# Mutating an antibody Fv against a Bacillales acyl carrier protein

The target was acyl carrier protein from Bacillales, possibly a single domain of it: MSTLEAYNMAFRNGLELEDDVVLEEMKLGESTEWDSIGHMTLIAEIEDAFDVYIDSDEMTEFHSYQSGIALLQRLGVDIQS

The starting Fv, with its heavy chain (HC) and light chain (LC) each numbered sequentially, was: VH: EVKLLESGPGLVQPSQTLSLTCTVSGFSLTDYLVSWVRQPPGKGLEWIAAISSGGLKAYNSALKSRLSINRDTSKSQVFLKMNSLQTEDTAIYFCTRSFGLDPFSYWGPGTMVTVSS VL: DIQMTQSPPSLSASLGDKVTITCQASQDISDFLAWYQQKPGKAPRQLIRYASELALGTPSRFSGSGSGRDFSFSISNVASEDIASYYCLQGFPPFTFGAGTKLEIK

Predicted complex (target, then binder):
């Protein structure tokens, strides 16, 4: 499984998304599926999938599909197809 | 116009199960997080459970073993069950709505639950 | 779980005073903190969100500040309608409230 496939799976599992949701357009607090409970679940899925720790400031930094990729790269995880 | 309205049994006996309903209008449950918050007489506020817009559930750590939150999105209802009631569970129970990371911005009027023999 | 330590538990103020209430979080919560007013027999009302942003309809004499672990809430020019209990809430599930501050007018 590629790191991109694992990242997308973490989103779909963490936010309990339907297959037709466009992940790349999702934003924290703007996408209805991505609320505070969904965010904590998504963070846990990401931490488990990539074996990283995401602290409180980093949780707020992770507010979009793109910013999650940028955060993981900064934490040493390169997201590739 | 956004409304939340709690309904419950009023008086229950110890060891019984509490069943509460929050009926909402003016919004879809699939777009907002709904929580239950309680307040014992003369005491502070305590969050007890929530269900997210996507149906994910969260519970107060101290109460989790006795709680179950569910919803029926087609009826605009959120349900709370609490098992093994004790007198310390006597409180006003509120339902409240959050959007995104903005917590508890709309509240129902609350419903009083008294646990007494 | 994140604990919120709110101080003081009660305040007595004269009309026109400025009062300040504090909350301290047991860990960094960024600015995910809200403040609520509750009048006797009523549901709470959100006054402030994101530590410092006034909720819709909140009078400008209410203010909030802070980030991280240390937060303040102030009422300038206290009026008789401000008699209430005030609570902070941290916004990371599981949600936790401060213990509350009862404001009285003397």
């Amino acid at each position: 499984m590629s790191t991109l496939e694992a990242y997308n799976m973490a989103f779909r599992n963490g936010l309990e998304l339907e297959d037709d949701v466009v992940l790349e357009e999702m934003k924290l607090g703007e996408s209805t599926e991505w609320d505070s409970i969904g965010h904590m679940t998504l963070i846990a899925e990401i931490e488990d999938a990539f074996d990283v720790y995401i602290d409180s400031d980093e949780m707020t930094e992770f507010h979009s599909y793109q910013s999650g990729i940028a955060l993981l790269q900064r934490l040493g995880v390169d997201i590739q197809s | 116009e956004v409304k939340l309205l709690e309904s419950g049994p009023g008086l229950v006996q110890p060891s019984q199960t509490l069943s509460l309903t929050c009926t909402v209008s003016g919004f879809s449950l699939t777009d907002y997080l709904v929580s239950w918050v309680r307040q014992p007489p003369g005491k502070g506020l305590e969050w007890i459970a929530a269900i997210s817009s996507g149906g994910l559930k969260a519970y107060n750590s101290a109460l989790k073993s006795r709680l179950s939150i569910n919803r029926d999105t087609s009826k605009s209802q959120v349900f709370l069950k609490m098992n093994s009631l004790q007198t310390e569970d006597t409180a006003i129970y509120f339902c409240t709505r959050s959007f995104g990371l903005d917590p508890f911005s709309y509240w129902g009027p609350g419903t009083m639950v008294t646990v007494s023999s | 779980d994140i604990q919120m330590t709110q101080s003081p538990p009660s305040l007595s103020a004269s009309l026109g005073d400025k009062v300040t209430i504090t909350c301290q979080a047991s860990q960094d919560i960024s600015d995910f903190l809200a403040w609520y007013q509750q009048k006797p027999g009523k549901a709470p009302r959100q006054l402030i969100r994101y530590a410092s942003e006034l909720a819709l309809g909140t009078p400008s004499r209410f203010s909030g500040s802070g980030s991280g672990r240390d937060f303040s809430f102030s009422i300038s020019n206290v009026a008789s309608e401000d008699i209430a209990s005030y609570y902070c809430l941290q916004g990371f599930p599981p949600f936790t409230f401060g213990a509350g501050t009862k404001l009285e007018i003397k």

All structures and binding outcomes here were predicted by computer rather than measured.

## Around target S36 and I37

The first step made HC A58->G + LC F32->Y + LC P93->A, and the binder was predicted to bind better. LC A93 kept the proline's contacts with target S36, I37 and M40, while LC Y32 no longer rested on target T60. HC G58 only grazed target I37, which gained a contact with HC A50. Smaller residues may have let I37 settle in, though no mutation was tested alone. This became the current lead.

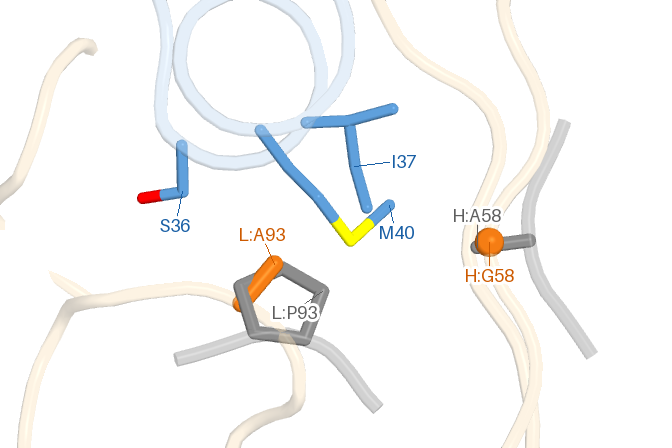
LC P93->A and HC A58->G by target S36, I37 and M40, with old side chains gray, new ones orange and target residues blue. Here and below, any dashes link polar atoms that lie close in one sampled model; the text counts only contacts that most of the models share.

When the binder took on HC G100->P + LC S30->D, its predicted engagement was severely impaired. HC G100 had hydrogen-bonded to target S36 through its backbone. Proline, which has no amide hydrogen, lost those bonds and lay against target G29, T32, W34 and D35. LC D30 still touched target T60, so I suspected the proline more.

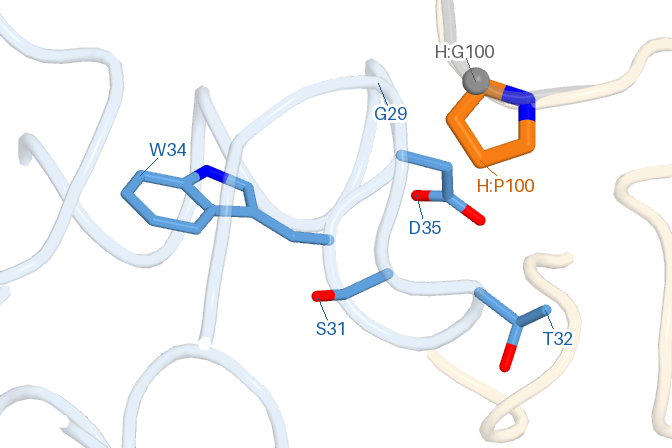
HC G100->P beside target G29, T32, W34 and D35.

The HC L56->T + HC G100->K variant's computed grip was far looser than the current lead's. HC T56 hydrogen-bonded to target E16 but gave up the leucine's contact with target L15. HC K100 bonded to the backbone of target E30 and lost the bonds to S36. The new polar contacts apparently did not cover those losses.

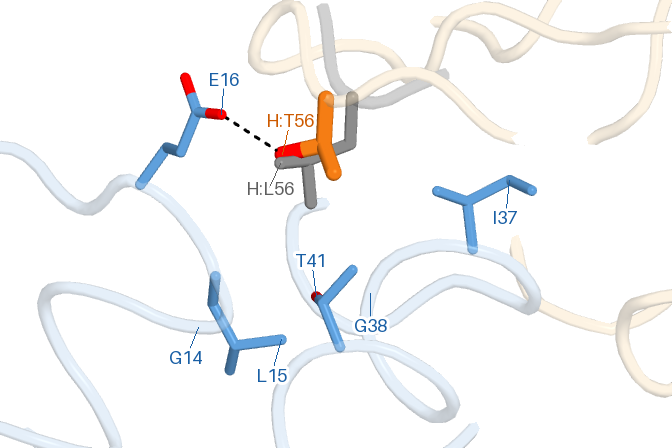
HC L56->T near target L15, E16, I37 and T41.

## The target loop from L28 to D35

Swapping in HC F99->E + HC L101->I gave a weaker binder in the prediction. HC F99 had brushed target G29, E30 and T32, whereas glutamate found no lasting partner, perhaps repelled by this acidic loop. HC I101 still met target L28 and S36, but neighboring HC G100 lost its bonds to S36.

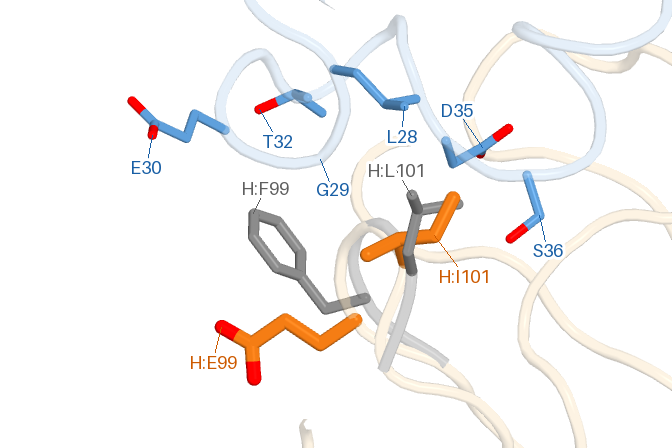
HC F99->E and HC L101->I near target L28, G29, E30, T32 and S36.

In a word, the forecast for HC F99->Y + LC Q27->S was better. Tyrosine kept the ring and added a hydroxyl, turning a glancing contact into a hydrogen bond with the backbone of target E30. LC S27 touched target D57 as well as S56. Either could have helped, and although HC G100 lost its bond to the target S36 backbone, both joined the current lead.

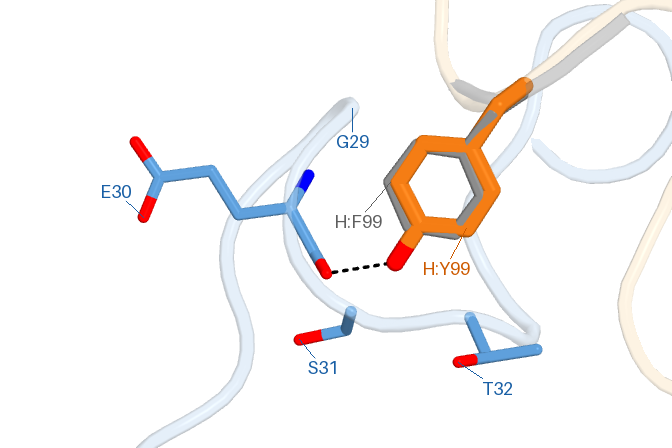
HC F99->Y beside target G29, E30, S31 and T32.

Carrying HC T30->I + HC S52->Q, the binder was expected to attach about as firmly as the current lead. HC Q52 stayed on target I37 and added hydrogen bonds to D35 and the E33 backbone, while HC I30 lost a faint contact with target T32. HC Y99 lost its bond to target E30, so gains and losses may have cancelled. Neither mutation was kept.

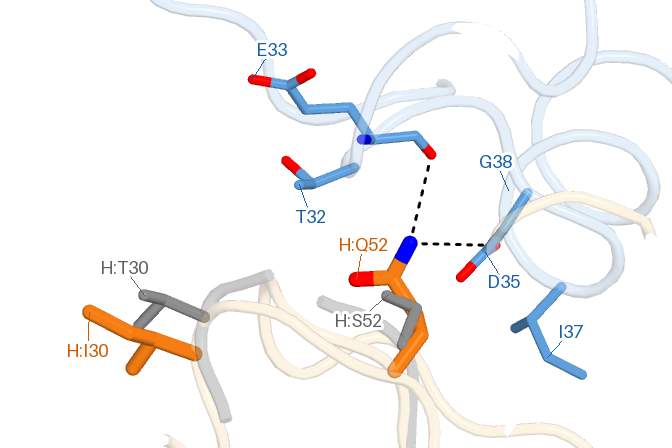
HC S52->Q and HC T30->I near target T32, E33, D35 and I37.

With HC S52->Y + HC G100->Y, predicted binding was much worse. Serine had sat against target I37 and glycine had bonded to target S36. Two large rings might have crowded these sites, but the complex could not be placed reliably enough to read new contacts.

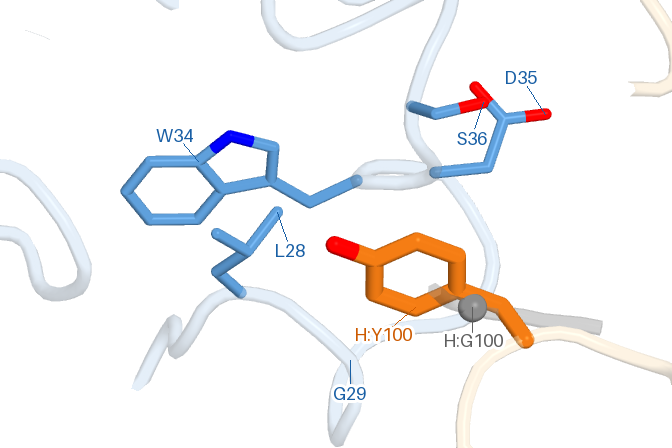
HC G100->Y with target L28, G29, W34, D35 and S36.

## The target's L15–E16 and L28 flanks

Once the binder took on HC L56->Y + HC L101->T, its modelled engagement fell sharply. HC Y56 kept the leucine's partners, added target G14 and bonded to the N13 backbone. The shorter, more polar HC T101 held target L28 but left S36, as did LC A93. Thinner packing around S36 may have outweighed the tyrosine's extra reach.

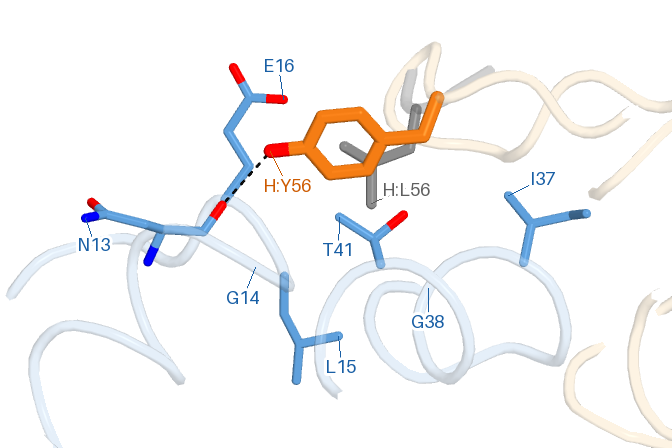
HC L56->Y against target N13, G14, L15, E16 and T41.

The HC L56->T + HC Y99->T variant's predicted grip was looser. HC T56 again traded packing on target L15 for a hydrogen bond to E16. HC T99, probably too short, lost the tyrosine's bond to target E30, and HC G100 let go of target S36.

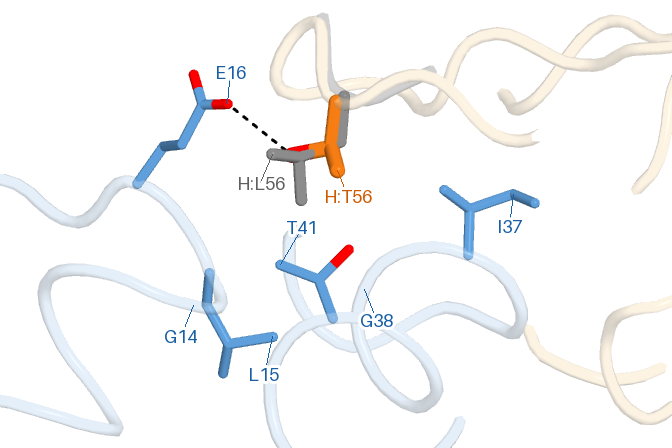
HC L56->T near target L15, E16, I37 and T41.

Swapping in HC G54->Q + HC L101->M yielded a binder predicted to be stronger. Where glycine had merely skimmed target E16, HC Q54 bonded to its backbone and leaned on E33. HC M101 kept target L28 and S36, and its flexible, unbranched side chain may have helped LC Y32 reach L28 too. HC Y99 lost its bond to target E30, but the pair became part of the current lead.

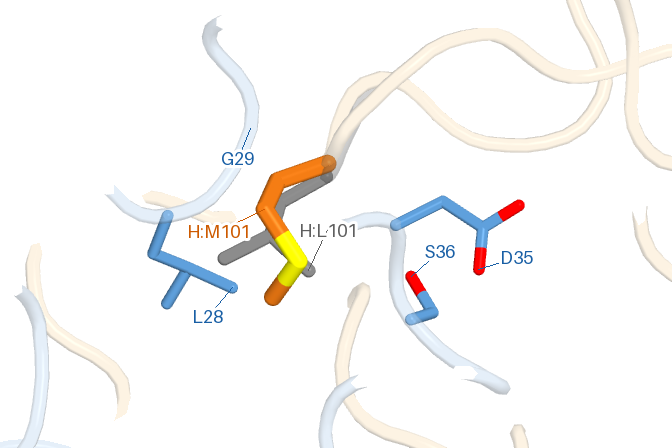
HC L101->M beside target L28, G29, D35 and S36.

## Target I37, M40 and D57

My short verdict on HC Q54->G + LC S27->Q + LC A93->P, which restored three starting residues, was much worse, as modelled. HC G54 lost the hold on target E16 and E33, although LC Q27 and LC P93 kept their predecessors' contacts. LC R69 lost a salt bridge to target D57, and LC D28 exchanged a backbone hydrogen bond to D57 for a close approach of like charges. The cost may therefore have been partly indirect.

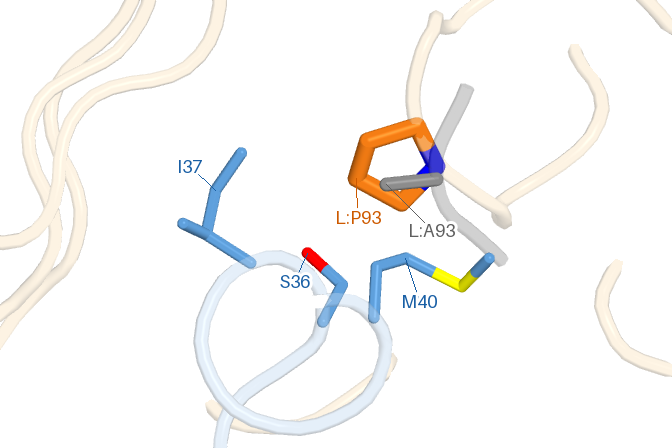
LC A93->P against target S36, I37 and M40.

Carrying HC S52->G + HC G58->M, the binder was predicted to attach less firmly. HC G52 lost most of the serine's contact with target I37. HC M58 filled the space by target I37 and M40, but HC A50 came off I37 and LC A93 off M40, suggesting that methionine displaced existing packing.

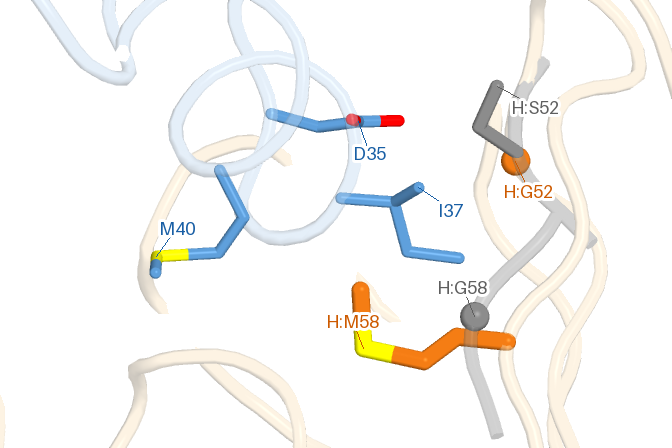
HC G58->M and HC S52->G near target D35, I37 and M40.

With HC S52->T + HC Y99->D, the computed binding was worse. HC T52 kept target I37 and added D35, while adjacent HC S53 lost its bond to the target T32 backbone. HC D99 lost the tyrosine's light contact with target G29 through T32, as the earlier glutamate had, which fitted an acid being unwelcome beside target E30.

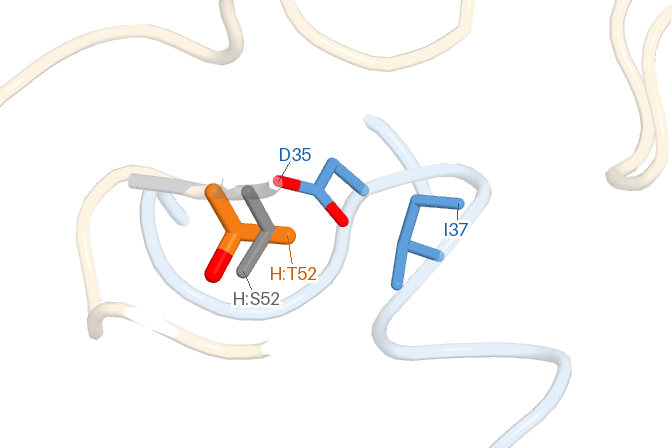
HC S52->T beside target D35 and I37.

## Target G29 and S36

When the binder took on HC D31->N + HC G100->T, its predicted engagement was roughly preserved. HC N31 grazed target T32 just as aspartate had. HC G100 made only faint contacts in the current lead, whereas threonine bonded to the backbones of target G29 and S36. A small polar residue seemed to fit, though the contacts did not explain why the extra bonds brought no gain. The current lead stayed unchanged.

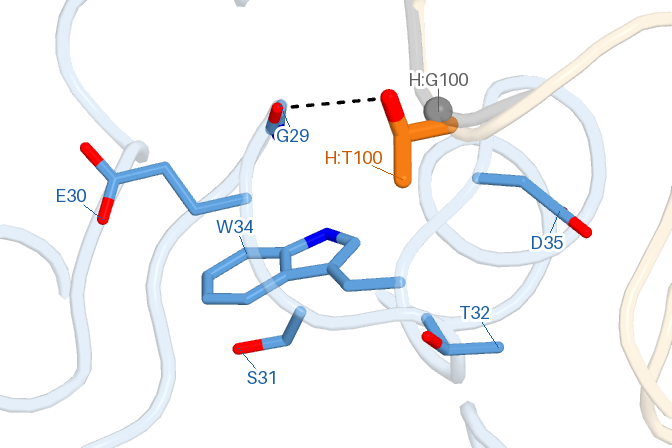
HC G100->T near target G29, T32, W34 and D35.

The HC G58->D + HC G100->R + LC G91->I variant's modelled grip was far looser, and the binder sat in a different pose. HC R100 left the target G29 region for a salt bridge with E16. HC D58 only brushed target M40, and LC I91 bonded to target S36, as glycine had, while touching D35. The added bulk may have forced the shift.

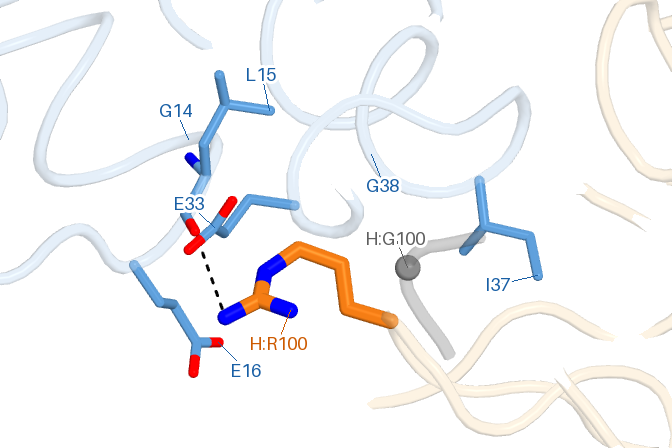
HC G100->R near target L15, E16 and G38, with the old binder laid onto the new pose.

## What this target wants

The best design came from the tenth step. It carried HC Q54, G58, Y99 and M101 with LC S27, Y32 and A93, and was predicted to bind far better than the start, with a confidently modelled interface: VH: EVKLLESGPGLVQPSQTLSLTCTVSGFSLTDYLVSWVRQPPGKGLEWIAAISSQGLKGYNSALKSRLSINRDTSKSQVFLKMNSLQTEDTAIYFCTRSYGMDPFSYWGPGTMVTVSS VL: DIQMTQSPPSLSASLGDKVTITCQASSDISDYLAWYQQKPGKAPRQLIRYASELALGTPSRFSGSGSGRDFSFSISNVASEDIASYYCLQGFAPFTFGAGTKLEIK

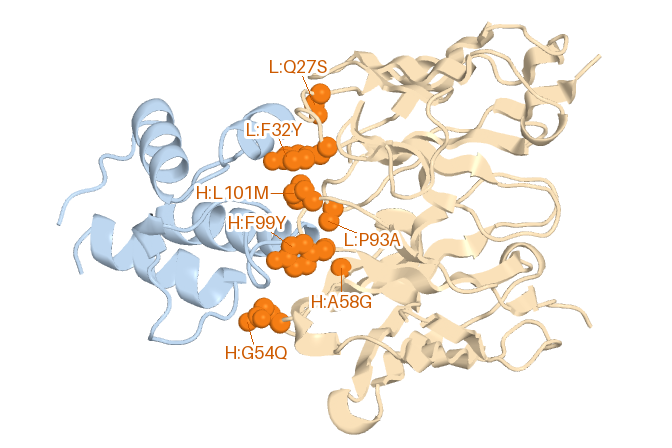
The whole final complex, with the target pale blue, the binder pale orange and side chains that differ from the start as orange spheres.

The predictions favored close, uncrowded packing around target S36, I37 and M40. HC L33, A50 and S52 and LC A93 surrounded I37, with glycine leaving room at HC 58, while LC G91 and F95 held S36. Flexible hydrophobic residues suited the flanks: HC M101 on target L28, joined by LC Y32, and HC L56 on target L15, E16 and T41.

At the rim, they favored neutral hydrogen bonders, with HC S53 and Q54 on the backbones of target T32 and E16, and tyrosine at HC 99. Further along, LC F92 covered target H39, M59 and T60, while LC R69 and the LC D28 backbone held target D57.

Since mutations always came in groups, the cautions are inferences. The predictions argued against proline or large side chains at HC 100, acidic or short ones at HC 99, branching near the backbone at HC 101, replacing HC L56, and filling HC 58. Extra hydrogen bonds alone did not reliably improve predicted binding.